Q: The target is an aspartate racemase from Bacillota: MSKKIGILGGMGPMATADLFAEIVRNTPAKTDQEHIHIIVDNYPQIPPRVPAILQGTESPLPMLVESAQRLEAAGADFIIIACNTAHFWLDKIQKTVKVPIHSMIKYTATYIQRHYSYFSGKMLLLASSATIQTNLYQKDFYSLGLNLCLPREQDQEIIELAIKKVKEGYAETNDFIQQLSTILNRYEMEEGIVACIGGCTEIPLLFPYLKTDIAKINPTQLLAIMAVEQAKGIILTNKYPSPKSISGNVS

The starting design is a 68-residue minibinder: GYSPEERRALRQYRKRRYRQDVIAAARRLRRALRDATGGADSERELADARIALRFAITQYENFSRRYP

Here is the predicted structure of the unmutated complex.
């Protein structure tokens, strides 16, 4: 009855585990058998995405295709990719499989467009330099009339370092938590942002530890909710995120 | 950057914008309730309007608490 989800992952493994956990957490189920059949290809050997785009190093495309085909052959009814930067190759990957590949970025843009009234200002994109330079978020956002704020060079350097530390296994103990928190507060006041977007799948792993209650859009969480809706043919209106209050006790 | 006086003015402006977002979201929900038909598109809009209002209220409350 439920469709099977294929997760194209390993980029990085912690972000892949997070997406898997988000799907499970958001699945309405009272027994194990009510959960969704999820096939995960945690494939960390896929070559680095950012240098392939910016510096022309070994392309990840052949291994992305291999992973997508493995997921399809294993019986996935649709595929989701646990990496923002890997969406640069999405159209090429899609041509090699018959099952649909759902875009995390397109889903995030659609969610924000549908809830536009509480996003009256700009949204700060926290992403890899490759994601920014290839316009992965900008294309879908601007086509829907949505505003984006891009970090200044010095702030982008901090974002890149924070991402690297998460990939190394440091989320709660990440050395850049305070600096990121300061950046977010500064951009709210000085640039008029109303939210930040975790446009690298490692960034939402830092969200619980950031010292700010500025709204944090988690594309991994949004993708997980939409994946559950697609797999079960249901609507999960009460699962869509809201900002938490500073007190932490408001739902 | 901005001077202390400019920062204070920005805080006031940001607070008014968040409050305006609450008002707009409340008006959206009222329209969705008035126009409800029970159809799939109508039910989706009602759900989206509830989410938007909840988010706008929380943002206004958080900002007001940070900058009274």
């Amino acid at each position: 009855m439920s469709k099977k989800i294929g997760i194209l992952g390993g980029m990085g493994p912690m972000a892949t585990a997070d997406l898997f956990a988000e799907i499970v957490r958001n699945t309405p189920a009272k027994t194990d058998q009510e959960h969704i059949h999820i096939i995960v290809d945690n494939y960390p050997q896929i070559p680095p995405r950012v240098p392939a785009i910016l510096q022309g190093t070994e392309s990840p495309l052949p291994m992305l295709v291999e992973s997508a085909q493995r997921l399809e052959a294993a019986g996935a009814d649709f595929i989701i990719i646990a990496c923002n930067t890997a969406h640069f190759w999405l159209d090429k990957i899609q041509k090699t499989v018959k099952v649909p590949i759902h875009s995390m970025i397109k889903y995030t843009a659609t969610y924000i467009q549908r809830h536009y009234s509480y996003f009256s200002g700009k949204m700060l994109l926290l992403a890899s330099s490759a994601t920014i330079q290839t316009n992965l978020y900008q294309k879908d956002f601007y086509s829907l009339g949505l505003n984006l704020c891009l970090p200044r060079e010095q702030d982008q350097e901090i974002i890149e370092l924070a991402i690297k530390k998460v990939k190394e296994g440091y989320a709660e103990t990440n050395d850049f938590i305070q600096q990121l928190s300061t950046i977010l507060n500064r951009y709210e006041m000085e640039e008029g942002i109303v939210a930040c977007i975790g446009g690298c799948t490692e960034i939402p792993l830092l969200f619980p530890y950031l010292k700010t209650d500025i709204a944090k859009i988690n594309p991994t969480q949004l993708l997980a909710i939409m994946a559950v809706e697609q797999a079960k043919g249901i609507i999960l209106t009460n699962k869509y995120p809201s900002p938490k209050s500073i007190s932490g006790n408001v739902s | 950057g901005y001077s202390p006086e400019e920062r204070r003015a920005l805080r006031q402006y940001r607070k008014r914008r968040y409050r305006q977002d609450v008002i707009a979201a409340a008006r959206r929900l009222r329209r969705a309730l008035r126009d409800a038909t029970g159809g799939a598109d109508s039910e989706r809009e009602l759900a989206d309007a509830r989410i938007a209002l909840r988010f706008a209220i929380t943002q206004y409350e958080n900002f007001s608490r940070r900058y009274p």

How does it sit?

A: Every structure and binding effect here is predicted by computation, not measured in a laboratory. Two binder helices lie against the target. On the first, R14 and Y18 hydrogen-bond around target E188. On the second, D48 pairs with target R114, F55 rests against target F119, A215 and P243, and R66 forms salt bridges with target E188 and D213.

Q: The start is our incumbent, the best design so far. R44Q+F55I changes that phenylalanine and R44, which lies against target I235 and the like-charged R114. Claim: variant and incumbent bind about equally. True or false?

A: False; the variant is predicted to bind far worse. It has no reliable pose, so the contacts cannot say which edit is responsible.

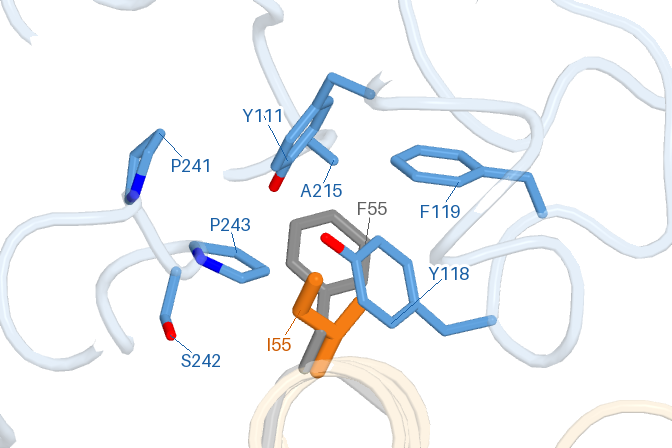
F55I overlaid on the earlier pose near target F119, A215 and P243, with the old side chain gray, the new one orange and target residues blue. Each close-up shows one of several predicted models, with close polar atoms joined by dashes; the text follows the consensus of the predictions, so the two can differ.

Q: On the second helix, A52 grazes target H115, and T58 rests on target P243 and K244. With A52Y+T58V, is binding tightened or loosened?

A: Greatly loosened, by the look of the prediction, with no settled placement. Tyrosine may crowd H115, or the threonine hydroxyl may be missed.

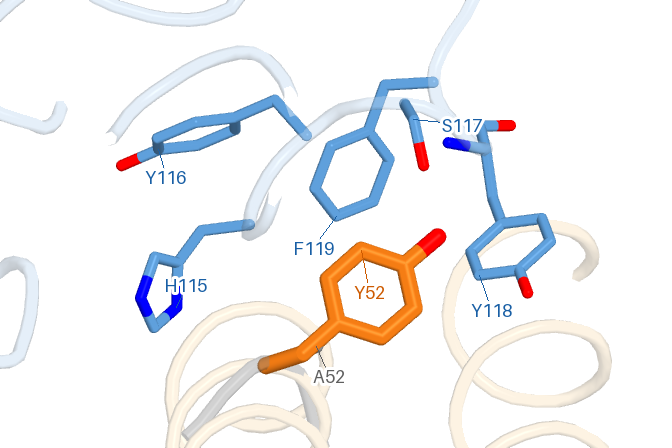
A52Y beside target H115, Y116 and F119.

Q: R11, on the first helix, leans on target M189; Q59, on the second, hydrogen-bonds to the backbone of target V194. Is R11A+Q59L tolerated without loss of affinity?

A: Yes, and predicted affinity even improves, making this the incumbent. L59 packs against target F119, while A11 only brushes target M189 and binder F63 loses its contact there. Leucine against an aromatic ring plausibly outweighs those losses, though neither edit is tested alone.

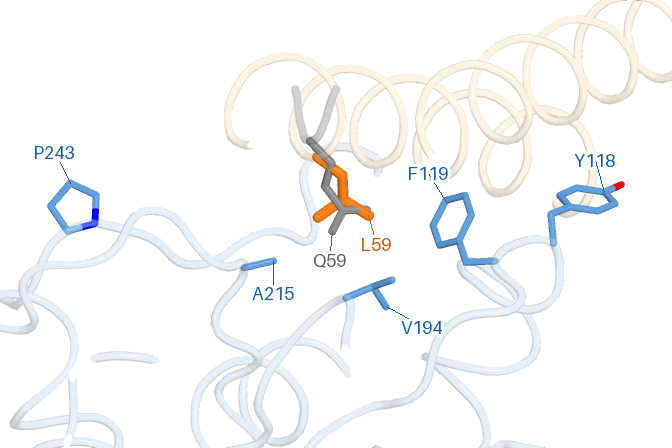
Q59L among target F119, V194 and A215.

Q: D48 makes a salt bridge with target R114 and a hydrogen bond to target H115. How's binding affected by D48E?

A: Negatively, in the prediction, and the pose becomes uncertain. The charge is unchanged, so the extra methylene probably carries the carboxylate out of register with its partners.

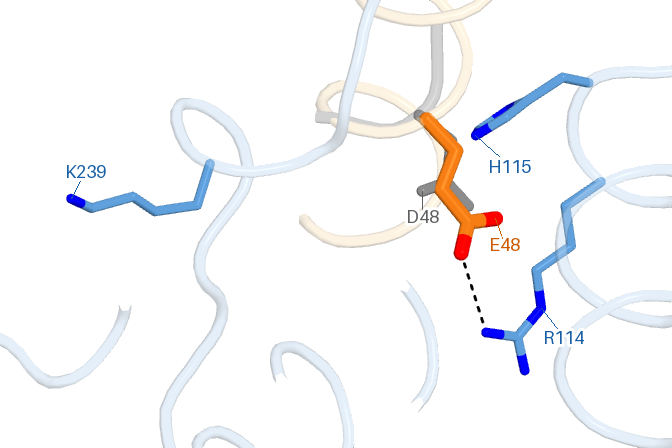
D48E near target R114 and H115.

Q: A52 now rests on target H115, and F55 on target Y116, F119 and A215. Is A52Y+F55Y a poorer binder than the incumbent?

A: Yes, a poorer one as modelled, without a dependable pose. Both edits add bulk and a hydroxyl, which this largely aromatic patch may not accommodate.

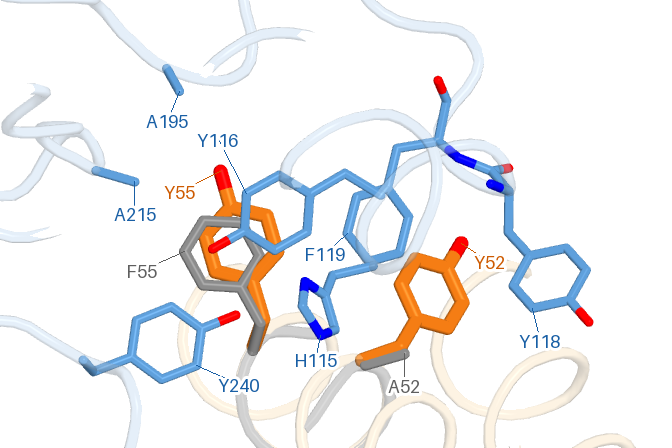
A52Y+F55Y overlaid on the earlier pose near target H115, Y116 and F119.

Q: F55I+R66H changes the same phenylalanine and, late in the second helix, the arginine paired with target E188. Claim: it binds about as well as the incumbent. True or false?

A: False; computed binding is far worse, and no clear arrangement emerges. Histidine, shorter and mostly neutral, may fail to keep the salt bridge, but the pair doesn't isolate that effect.

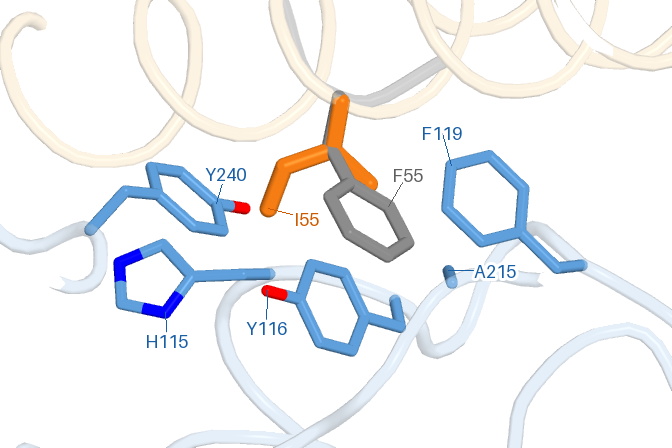
F55I overlaid on the earlier pose near target Y116, F119 and A215.

Q: R44 sits near target R114 and I235 and pairs with target E229, while R66 pairs with target E188. Does R44T+R66H tighten or loosen binding?

A: It is predicted to loosen it sharply. The new contacts are unresolved, but giving up both salt bridges could cost more than relieving repulsion from R114 gains.

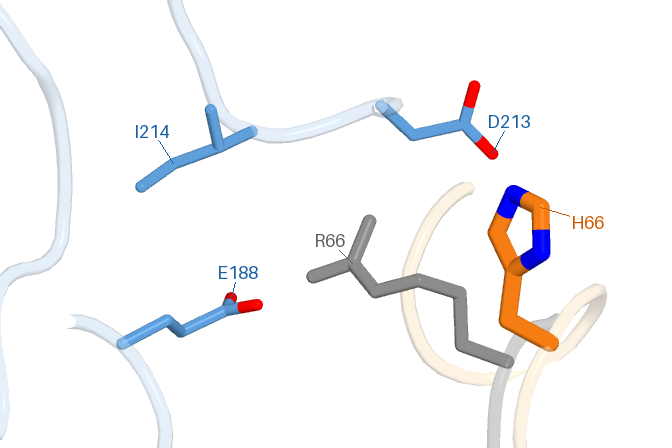
R66H overlaid on the earlier pose near target E188 and D213.

Q: On the first helix, R14 hydrogen-bonds to the target backbone at E188 and M189 and touches G192. R28 bonds to the backbone of target R114 and touches Y118. Is R14P+R28K tolerated without loss of affinity?

A: No, much of the predicted affinity is lost, along with any firm pose. Proline may distort the helix and cannot donate arginine's hydrogen bonds; lysine also has less reach.

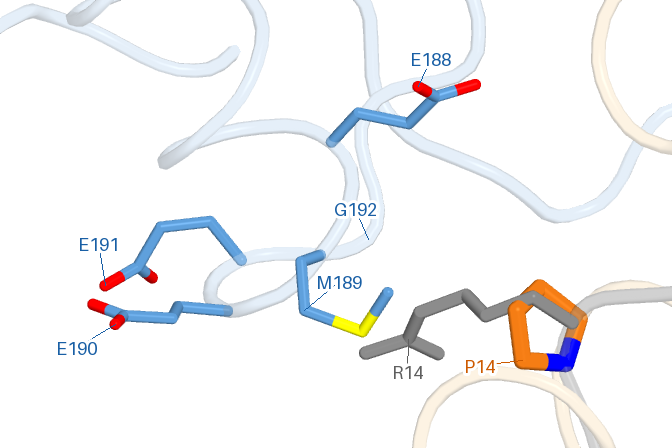
R14P overlaid on the earlier pose near target E188, M189 and G192.

Q: R54, on the second helix, only skims target Y240. How's binding affected by R54I?

A: It isn't, really, in the prediction, so the incumbent stays. I54 finds no lasting partner, though binder F55 gains contact with target I246. The arginine seems to contribute little.

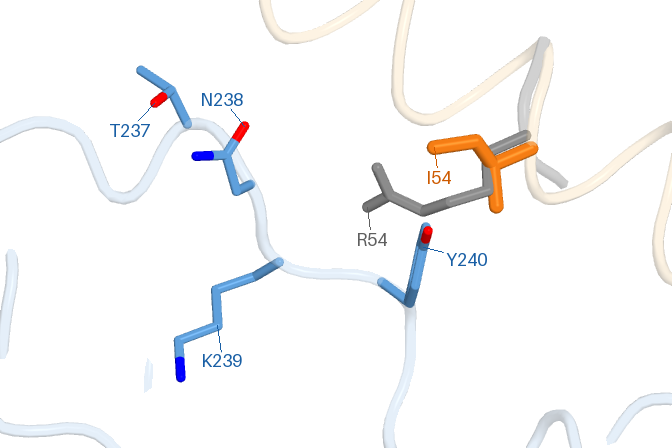
R54I near target K239 and Y240.

Q: Y18 hydrogen-bonds to target E188 and lies against V194; R65, on the second helix, pairs with target D213. Is Y18W+R65Y a poorer binder than the incumbent?

A: Yes, far poorer as computed, with its placement in doubt. Tryptophan lacks the hydroxyl and tyrosine lacks the charge, so either edit could weaken the hold on these acidic residues.

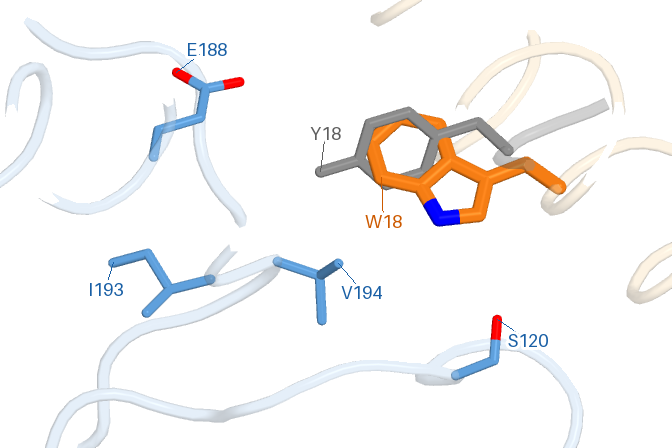
Y18W beside target E188 and V194.

Q: R14F+R17F replaces the arginine bonded to the target backbone at E188 and M189, plus a first-helix neighbour that grazes target S120 and G121. Claim: binding stays about equal. True or false?

A: False; modelled binding is far worse, with no trustworthy pose. Phenylalanine, like proline, cannot make R14's side-chain hydrogen bonds, which suggests a shared cause without proving one.

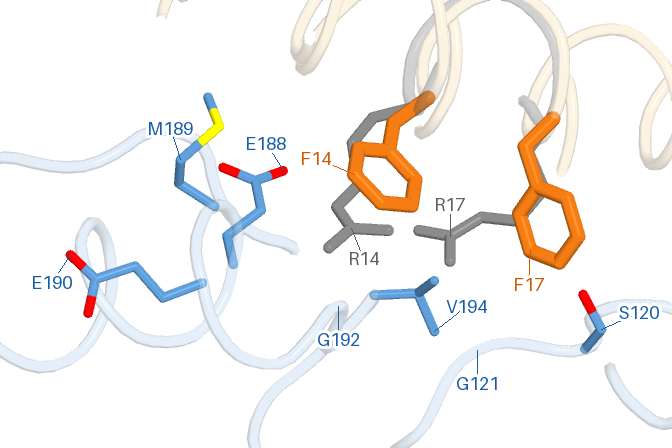
R14F+R17F overlaid on the earlier pose near target S120, E188 and M189.

Q: R17 has just that glancing contact with target S120 and G121, as R54 does with target Y240. With R17N+R54D, is binding tightened or loosened?

A: Tightened, going by the prediction, and both edits join the incumbent. N17 and D54 merely brush target S120 and P243, respectively. Binder R14 gains a bond to the backbone of target E190, and both R14 and F63 gain packing against target M189. Binder R7 loses its salt bridge to target E190, and binder I51 leaves target Y240. Any benefit seems indirect, perhaps from a shift in seating.

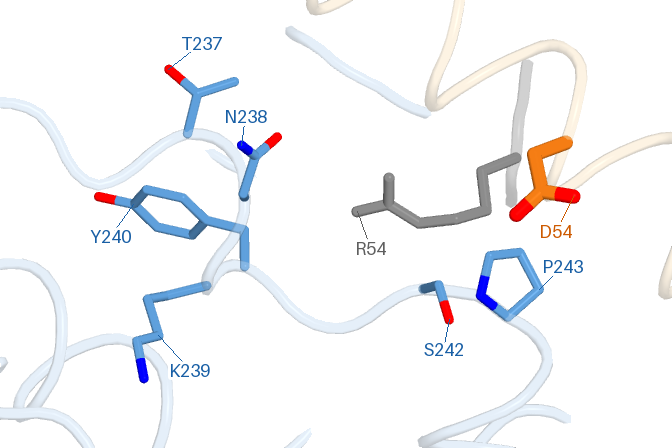
R54D near target Y240, S242 and P243.

Q: I23, on the first helix, has no consistent target contact. Is I23V tolerated without loss of affinity?

A: Yes, with predicted affinity about unchanged, and the incumbent stands. Valine has no regular partner either, so the missing carbon probably matters little.

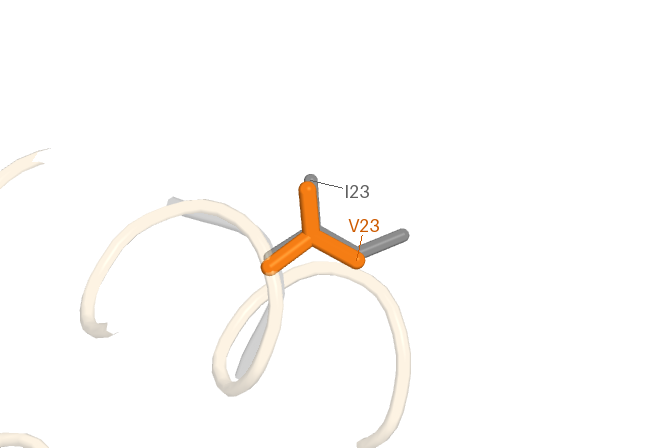
I23V, with no target residue close enough to draw.

Q: Further along that helix, R31 lightly touches target Y118. How's binding affected by R31K?

A: Hardly at all, as modelled, and the edit is not kept. Lysine preserves the charge and loses a contact that was apparently marginal.

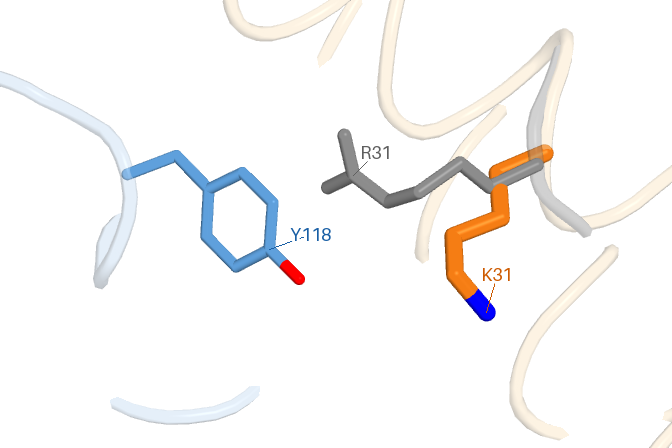
R31K near target Y118.

Q: F55 now lies among target Y116, F119, A215, P243 and I246, and R66 pairs with target E188 and D213. Is F55M+R66A a poorer binder than the incumbent?

A: Yes, it is expected to be far poorer, and its pose is undetermined. Alanine cannot form either salt bridge, a plausible cause, although flexible methionine may contribute.

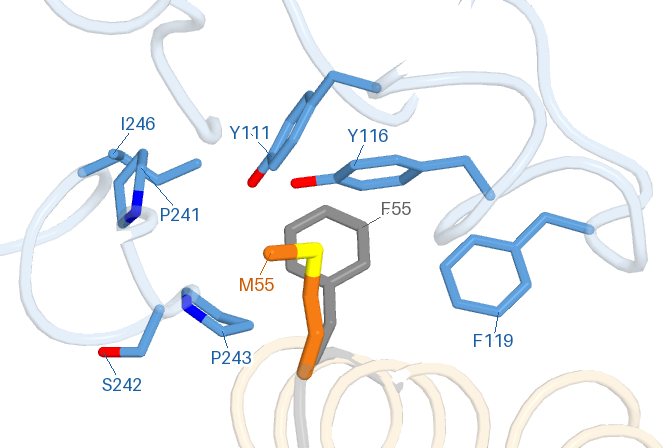
F55M overlaid on the earlier pose near target Y116, F119 and P243.

Q: F55I alone changes the side chain in that same hydrophobic patch. Claim: variant and incumbent bind about equally. True or false?

A: False; the variant is predicted to bind far better and becomes the incumbent. I55 packs against target Y116, F119, S242 and P243. Binder D54 gains a hydrogen bond to target S242, while binder T58 and L59 reach target S245 and I214, respectively. The compact, branched side chain may let the helix settle closer. The earlier losses with F55I may therefore reflect its partners, R44Q and R66H, though the surrounding sequence also differs.

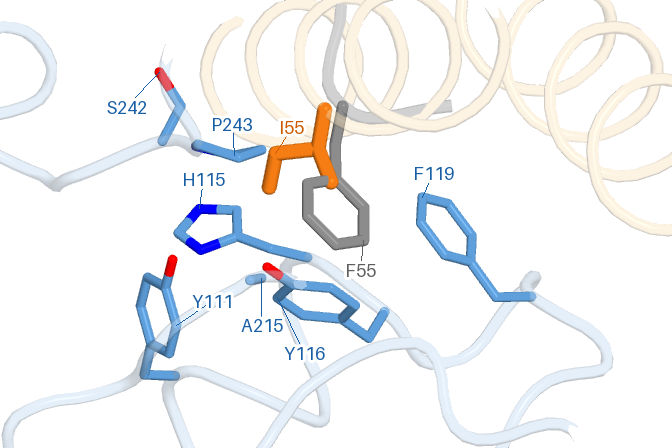
F55I among target Y116, F119, S242 and P243.

Q: Which design is best overall?

A: The one carrying R11A+R17N+R54D+F55I+Q59L, predicted to bind far better than the start, with a confidently modelled interface: GYSPEERRALAQYRKRNYRQDVIAAARRLRRALRDATGGADSERELADARIALDIAITLYENFSRRYP

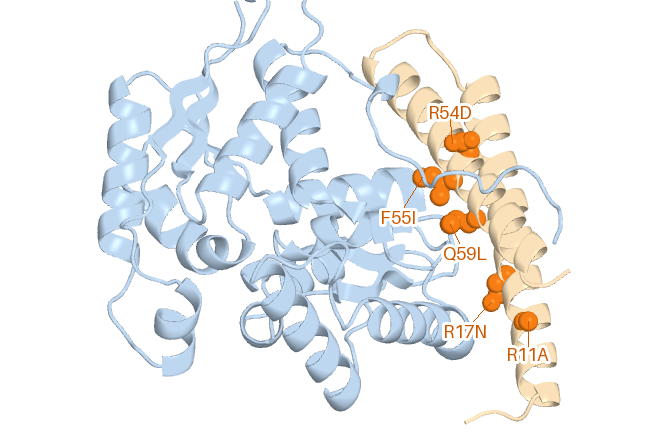
The final complex, with the target pale blue, the binder pale orange and side chains that differ from the start as orange spheres.

Q: What does this target want from a binder?

A: The predictions favor an aliphatic centre facing the target's F119 and P243 region: isoleucine at binder position 55 and, less certainly, leucine at 59. Around it they favor polar anchors: a short aspartate at 48 for target R114 and H115, arginine at 14 for the target backbone from E188 to E190, tyrosine at 18 for target E188, and arginine at 66 for target E188 and D213.

They disfavor lengthening D48 and, on the evidence of paired edits only, putting tyrosine at 52 or replacing R14, Y18, R44 or R66. Binder positions 23 and 31 accept conservative edits, and 11, 17 and 54 need no arginine.